The target is a corrinoid methyltransferase, part of a system that transfers methyl groups using a vitamin B12-like cofactor. Its binding site spans helices and loops, with hydrophobic patches bordered by mostly acidic residues.

Target sequence: MSKKILEQLTEAVSNGNDDLTKELVSQGIEAGLTPTEIINGMSPGAREAGRKFATGEYFLPELMMAGEAMNAGVQILIPYMTGDASPKSIGKVVIGSVEGDVHDIGKNIIAALLRADGFEVIDLGVDVPADTFIEAVKKEQPEILGLGSYMSTTLKGIEDTMDLLVKESLRDKVKVLMGGVAVFPQYVQRIGGDGYAEDADGAIREAKRLIGGE

Starting nanobody: QVQLQESGGGLVQPGGSLRLSCAASGDLSIFNLVGWYRQAPGHQRELVAVKLTGGFTIYTESVKGRFTISRDNARKMVYLQMNSLKPEDTAVYYCNAVRFPSRGSYRDFNAYWGQGTQVTVSS

Folding the sequences together gives this model.
Amino acid sequence: MSKKILEQLTEAVSNGNDDLTKELVSQGIEAGLTPTEIINGMSPGAREAGRKFATGEYFLPELMMAGEAMNAGVQILIPYMTGDASPKSIGKVVIGSVEGDVHDIGKNIIAALLRADGFEVIDLGVDVPADTFIEAVKKEQPEILGLGSYMSTTLKGIEDTMDLLVKESLRDKVKVLMGGVAVFPQYVQRIGGDGYAEDADGAIREAKRLIGGE
Amino acid sequence: QVQLQESGGGLVQPGGSLRLSCAASGDLSIFNLVGWYRQAPGHQRELVAVKLTGGFTIYTESVKGRFTISRDNARKMVYLQMNSLKPEDTAVYYCNAVRFPSRGSYRDFNAYWGQGTQVTVSS
Repeated sequence: MSKKILEQLTEAVSNGNDDLTKELVSQGIEAGLTPTEIINGMSPGAREAGRKFATGEYFLPELMMAGEAMNAGVQILIPYMTGDASPKSIGKVVIGSVEGDVHDIGKNIIAALLRADGFEVIDLGVDVPADTFIEAVKKEQPEILGLGSYMSTTLKGIEDTMDLLVKESLRDKVKVLMGGVAVFPQYVQRIGGDGYAEDADGAIREAKRLIGGE
Repeated sequence: QVQLQESGGGLVQPGGSLRLSCAASGDLSIFNLVGWYRQAPGHQRELVAVKLTGGFTIYTESVKGRFTISRDNARKMVYLQMNSLKPEDTAVYYCNAVRFPSRGSYRDFNAYWGQGTQVTVSS
């Protein structure tokens, strides 16, 4: 029973079937599976979608659909999560576009690629206030907090989040990776960020560096 | 209904340059993603470059610093400037445009492809 649900989750995520993924997650919860067990059922599907993208069987929108399916499942699990990292995850990332910023496509590509590489991703979406980022850091205890700003007028959202991390004594408990077309290296250094990503490949490399202590 | 047509391919020596053009038959500005893919003999199609609305650009690692994607919505054109060409860049290059009609969902995407243009880099 439980093994069949987990196998179906893998296939549903790999195929980008978000409706079926949500249904199977709910069935897993009712069957007494933990959020960690359910995530471990979905993660191989994201890796398979990543493999298909790397070989050319999938092009970018199909990888994004697989990421969307897994994200839909994760969103159902959030109320049940205790902040424990999956033992099959290489690291946990909380990611979002900062307050006032509604750009999502670039963030979603990065999230899909991170999931394909074995990261656990908690996607807060867009227009995310600083206090929402802080609550997610407290609850999920991620290795990485990813902050996106795609307009110069929304850089303040990064600054407010950094200030609140310091105020709440959380700054040393998480690595902060900053990105988006409004963000530049001198800015990241000035406000004390841990990493900078110019593009999607850079975000993946920086995420791996930050969890590996490089 | 949008149709895409590539041009600018050809034979070039290693170290040379080419500029690929992709003409759209309709409004290019409706597309969230415009991009170039390539397929070499015996290989699967691979991403070369994608440009998102708002200027964010993704390149495959092997072409970073050598290739530049751009779009001109007024002229309905997507370009790929290819510099420092290598034999490994030999492939058919396809123009691609993608629209996501639903916010927050990629399931209903519309994808359009050109017919391809051959690029051959040989000594």

Structures were predicted, and each change's effect on binding was likewise computed rather than measured. Each round modified the parent, the best nanobody so far. Numbering is sequential along each chain, not by antibody convention.

## Round 1: I58L/R107K

In the binder's CDR2 loop, Ile58 touched target Ile109 and Ala200, while Arg107 in CDR3 formed salt bridges with target Asp18 and Asp19. I58L/R107K ranked better and became the parent.

Lys107 kept the bridges, Leu58 reached target Leu60, Leu113, Ala200 and Asp201, and binder Tyr37 and Thr57 gained hydrogen bonds to the target backbone. Leucine's branching may fit this patch better, though neither substitution was tested alone.

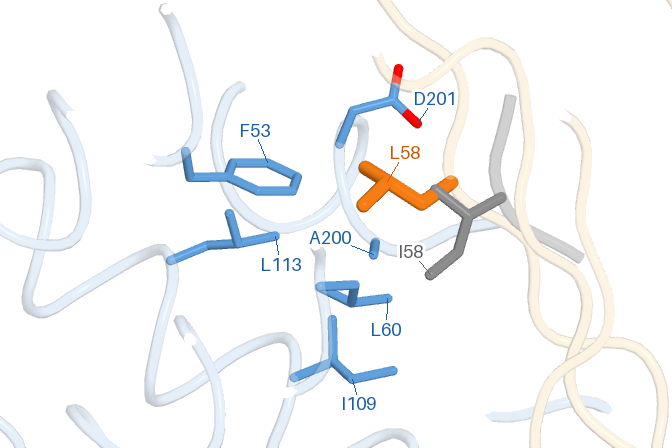
I58L, with the old side chain gray, the new one orange and target residues, including Leu60 and Leu113, blue. Here and below, any dashes link polar atoms that lie close in one sampled model; the text follows the consensus of the predictions, so the two can differ.

## Round 2: F109W

F109W enlarged a CDR3 ring lying against target Phe59, Pro61 and Met65. It was expected to hurt and was dropped. Tryptophan retained only Pro61, and binder Tyr37 and Tyr106 lost hydrogen bonds, suggesting that the larger ring sat poorly in this parent.

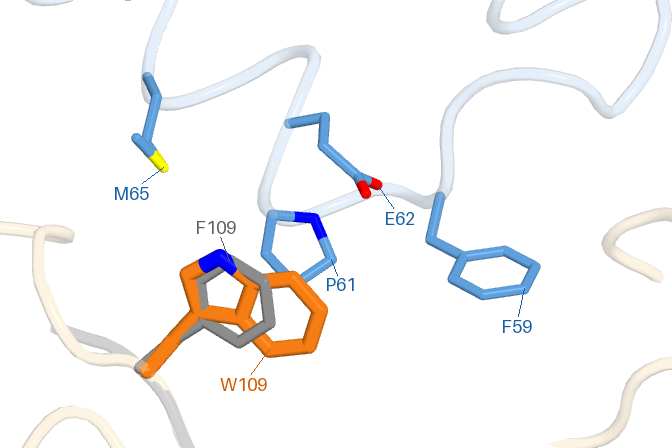
F109W beside target Phe59, Pro61 and Met65.

## Round 3: T57R/F100L/A111L

Binder Thr57 shared a backbone hydrogen bond with target Ala200. In CDR3, Phe100 contacted target Pro61 and Met64, and Ala111 met target Phe59. T57R/F100L/A111L ranked far worse.

Arg57 preserved the bond, but Leu100 traded Pro61 for target Ile105, and Leu111 found no stable partner. Poorer packing around Phe59 and Pro61 probably contributed.

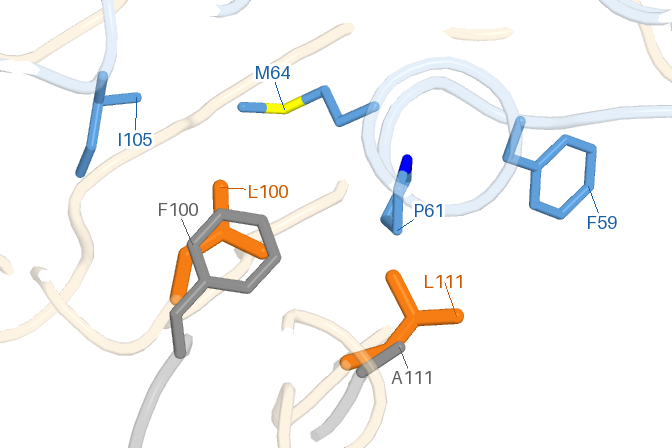
F100L and A111L with target Phe59, Pro61, Met64 and Ile105.

## Round 4: L58A

L58A shortened the CDR2 side chain nestled among target Leu60, Leu113, Ala200 and Asp201. The variant ranked far worse and could not be placed reliably on the target. Alanine was probably too small to fill this largely hydrophobic space.

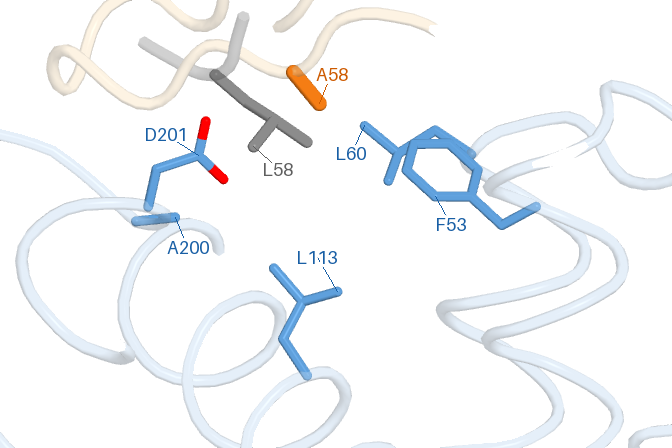
L58A among target Leu60, Leu113, Ala200 and Asp201.

## Round 5: T57R/F100W/Y106H

This round revisited binder Thr57, bonded to target Ala200, and Phe100, against target Pro61 and Met64. It also replaced CDR3 Tyr106, which touched target Met64 and hydrogen-bonded to Glu68 and Asn108. The combination was expected to hurt greatly.

Arg57 lost the backbone bond, Trp100 kept only Pro61, and His106 touched only target Met65. The new rings apparently fitted poorly despite being aromatic, though no substitution was isolated.

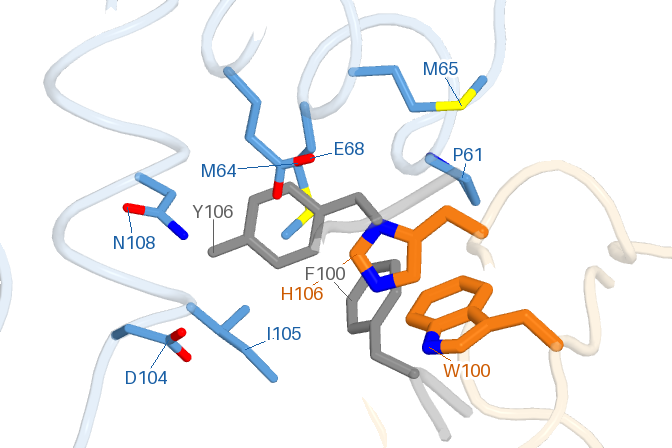
Y106H and F100W near target Pro61, Met64, Met65 and Asn108.

## Round 6: R103Y/K107L

R103Y/K107L removed positive charges from CDR3, where Arg103 hydrogen-bonded to the backbone of target Val102 and Lys107 paired with target Asp18 and Asp19. It ranked far worse, with no dependable binding geometry. Leucine cannot form salt bridges, a plausible cause, but replacing Arg103 may also have mattered.

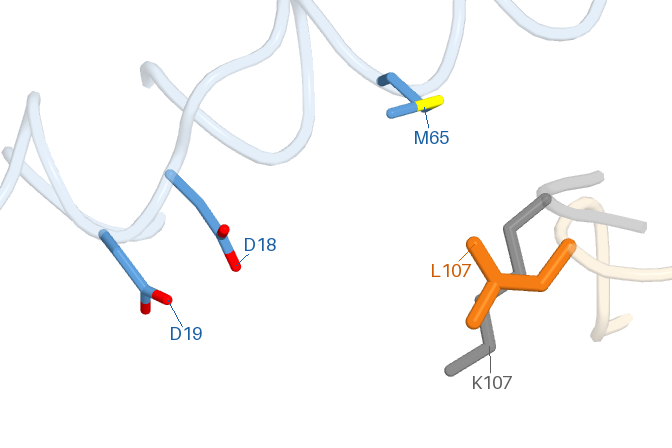
K107L beside target Asp18, Asp19 and Met65.

## Round 7: Y59R/Y106F

Binder Tyr59 only grazed target Asp201, whereas Tyr106 hydrogen-bonded to target Asn108. With Y59R/Y106F, the design ranked worse.

Arg59 gained a salt bridge to target Asp199. Phe106 stayed packed but, lacking a hydroxyl, lost the Asn108 bond. That loss may have outweighed the new bridge.

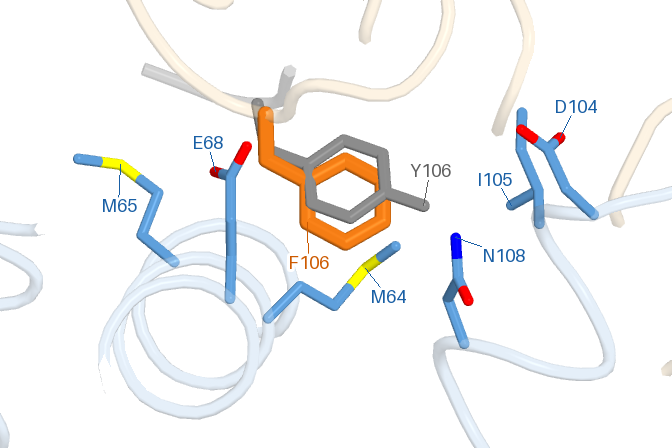
Y106F with target Met64, Glu68 and Asn108.

## Round 8: L33A/G104S

Leu33 in CDR1 lightly brushed target Leu60, Pro61, Met64, Ile105 and Ile109, and Gly104 in CDR3 skimmed target Glu68 and Asp104. L33A/G104S was expected to hurt substantially.

Ala33 grazed only Leu60 and Ser104 only Glu68, while binder Val50 and Leu58 both lost Leu60. Leu33 may have supported its neighbors' packing, or the loop may have needed glycine's flexibility.

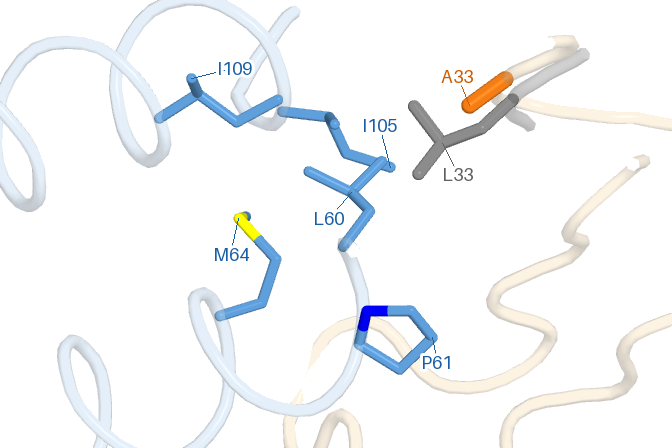
L33A near target Leu60, Pro61 and Ile105.

## Round 9: F56M

F56M replaced a CDR2 ring resting on target Gly106, Ile110, Asp199 and Ala200. It ranked better and was carried forward.

Met56 exchanged Asp199 for target Tyr150, and the backbone of binder Tyr59 gained a hydrogen bond to target Asp201. Flexible methionine probably followed this surface more closely than a rigid ring.

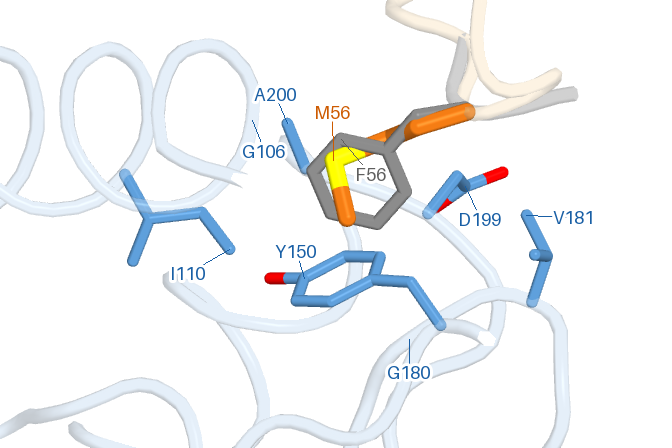
F56M among target Gly106, Ile110, Tyr150 and Ala200.

## Round 10: T53D

T53D added negative charge at a CDR2 position with no lasting target contact. The ranking was essentially unchanged, and the parent stayed. Aspartate found no partner either, which likely explains the tolerance.

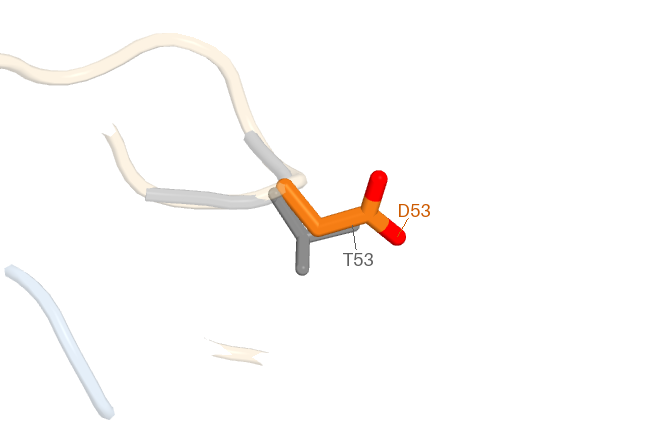
T53D, with no target residue near enough to draw.

## Round 11: T53D/F109W

T53D, still away from the target, was joined by F109W, at the ring contacting target Phe59, Pro61 and Met65. The pair ranked worse.

Trp109 touched target Pro61 and Glu62 but missed Phe59 and Met65. Since T53D alone was neutral, tryptophan was the likelier cause.

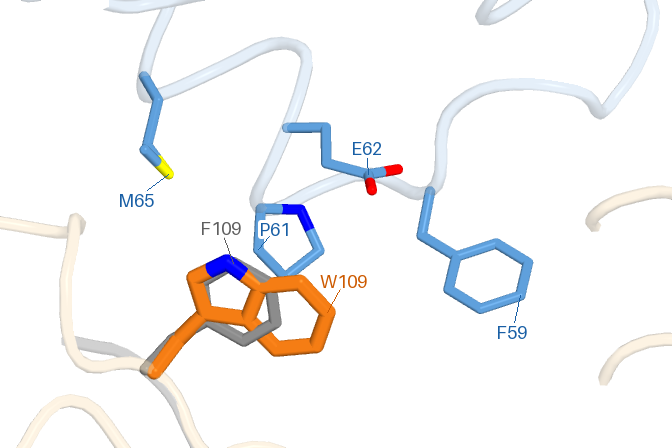
F109W with target Phe59, Pro61, Glu62 and Met65.

## Round 12: L52T/T57K/F109W

Binder Leu52 lay against target Ile105 and Ile109, Thr57 bonded to target Ala200, and Phe109 touched target Phe59, Pro61 and Met65. L52T/T57K/F109W was expected to help and became the parent.

Thr52 kept Ile105, and Lys57 kept the backbone bond. Trp109 now reached target Phe59 as well as Pro61 and Glu62, and binder Asn96 and Val98 also closed on Phe59, although some contacts elsewhere disappeared. The CDR2 changes may have let the binder settle so that tryptophan fitted, but their roles were not separated.

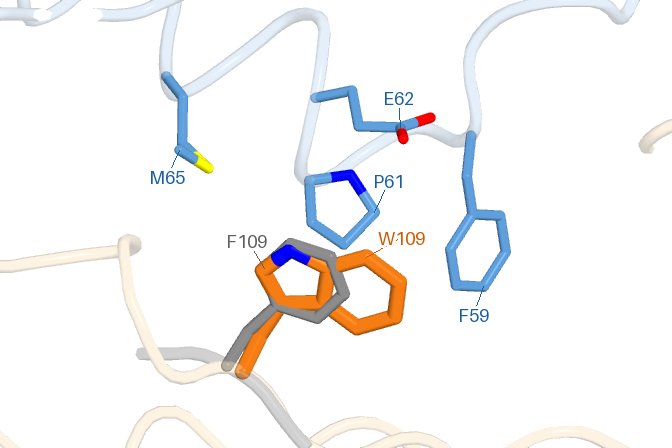
F109W near target Phe59, Pro61, Glu62 and Met65.

## Round 13: G54K

G54K placed a long, charged side chain where a CDR2 glycine had faint contact with target His103, Tyr150 and Val181. It ranked far worse and gave no trustworthy pose. Lysine may have lacked room, or the turn may have required a backbone shape that favors glycine.

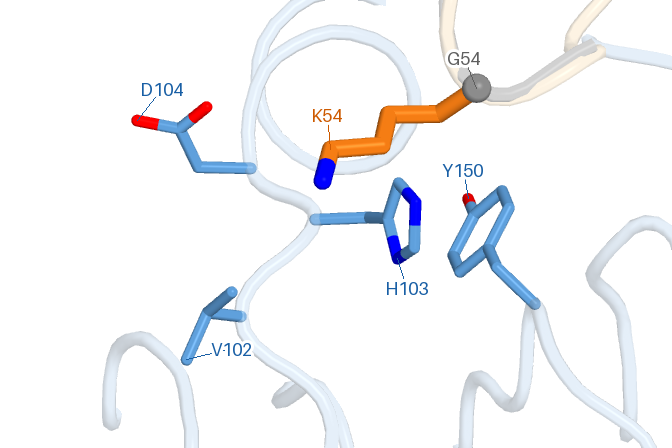
G54K laid onto the parent's pose, near target His103 and Tyr150.

## Round 14: N32A/F100N

Asn32 in CDR1 touched target Ile105, and binder Phe100 covered target Pro61 and Met64. Together, N32A and F100N were expected to hurt badly.

Ala32 retained its contact, but Asn100 merely grazed Ile105. Replacing a large ring with a small polar group on a hydrophobic surface was probably the main cost.

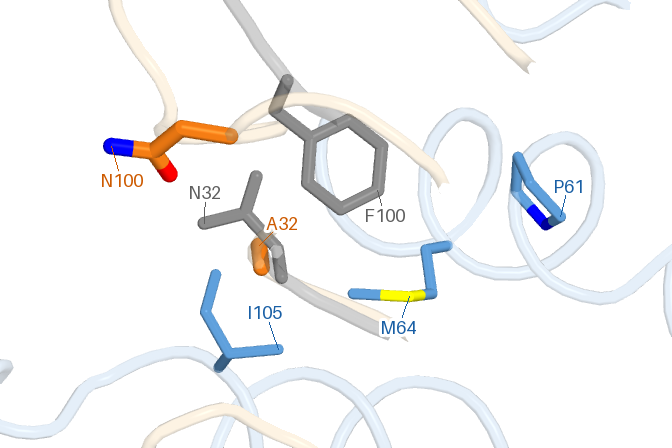
F100N and N32A with target Pro61, Met64 and Ile105.

## Round 15: M56F/G104D

Binder Met56 contacted target Gly106, Tyr150, Asp199 and Ala200, while Gly104 just reached target Glu68. M56F/G104D ranked far worse.

Phe56 kept those partners and added target Ile110, and Asp104 still grazed Glu68, so the contacts did not explain the drop. Charge repulsion or lost glycine flexibility may have compounded the reversal of round 9.

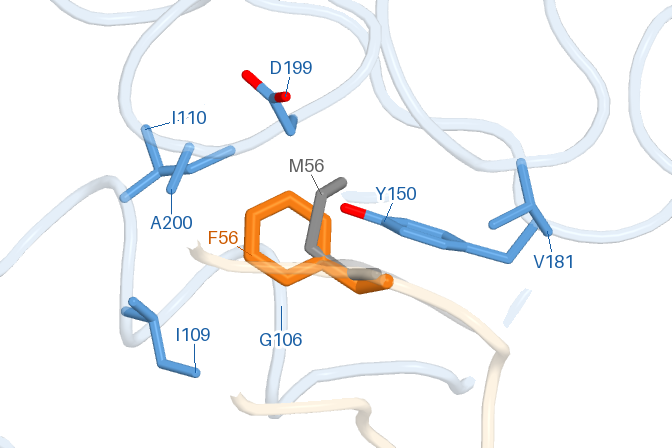
M56F among target Gly106, Ile110, Tyr150 and Asp199.

## Round 16: S105R/Y106K

In CDR3, Ser105 had no consistent partner, while Tyr106 engaged target Met64, Glu68 and Asn108. S105R/Y106K was expected to hurt severely.

Arg105 remained unengaged. Lys106 formed a salt bridge with Glu68 but gave up Met64 and Asn108, suggesting that a charge pair could not replace tyrosine's ring and hydroxyl.

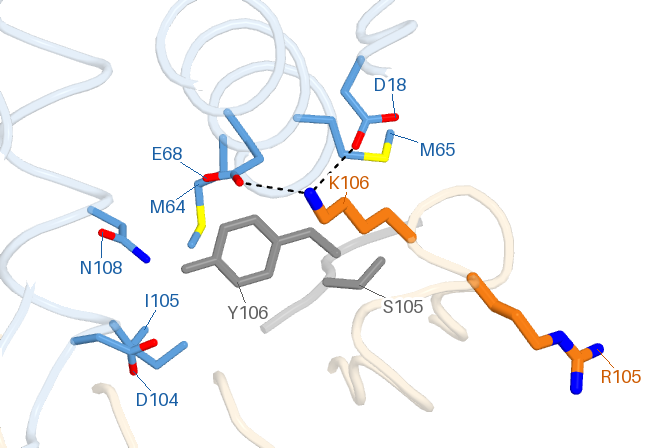
Y106K and S105R near target Met64, Glu68 and Asn108.

## The final design

The best design came from round 12. It carried L52T/F56M/T57K/I58L/R107K/F109W and ranked far better than the start, with a confidently predicted interface.

Final sequence: QVQLQESGGGLVQPGGSLRLSCAASGDLSIFNLVGWYRQAPGHQRELVAVKTTGGMKLYTESVKGRFTISRDNARKMVYLQMNSLKPEDTAVYYCNAVRFPSRGSYKDWNAYWGQGTQVTVSS

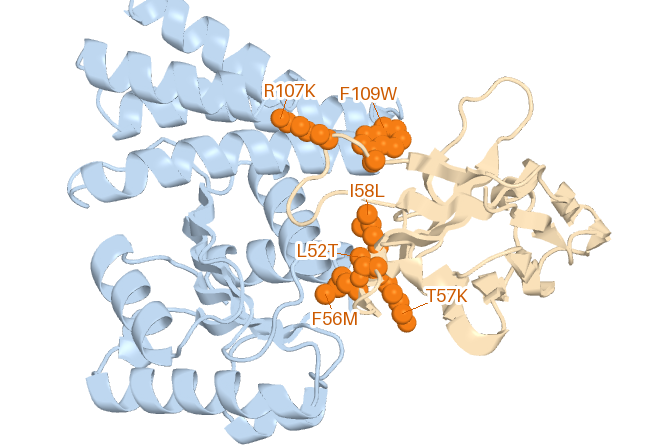
The final complex, with the target pale blue, the binder pale orange and side chains that differ from the start as orange spheres.

The predictions favored close hydrophobic coverage of target Phe59, Leu60, Pro61 and Met64. Binder Leu58 and Phe100 appeared central, with framework Tyr37 and Trp113 lying against Phe59. Single substitutions supported leucine over alanine at binder position 58, methionine over phenylalanine at 56 and glycine over lysine at 54. Combined substitutions suggested keeping tyrosine at 106 for packing and hydrogen bonding, and a positive side chain at 107 facing target Asp18 and Asp19.

Tryptophan at binder position 109 was favored only alongside L52T/T57K. The predictions disfavored designs that shrank binder Leu33, replaced Phe100 or Gly104, enlarged Ala111, or gained a salt bridge while giving up Tyr106.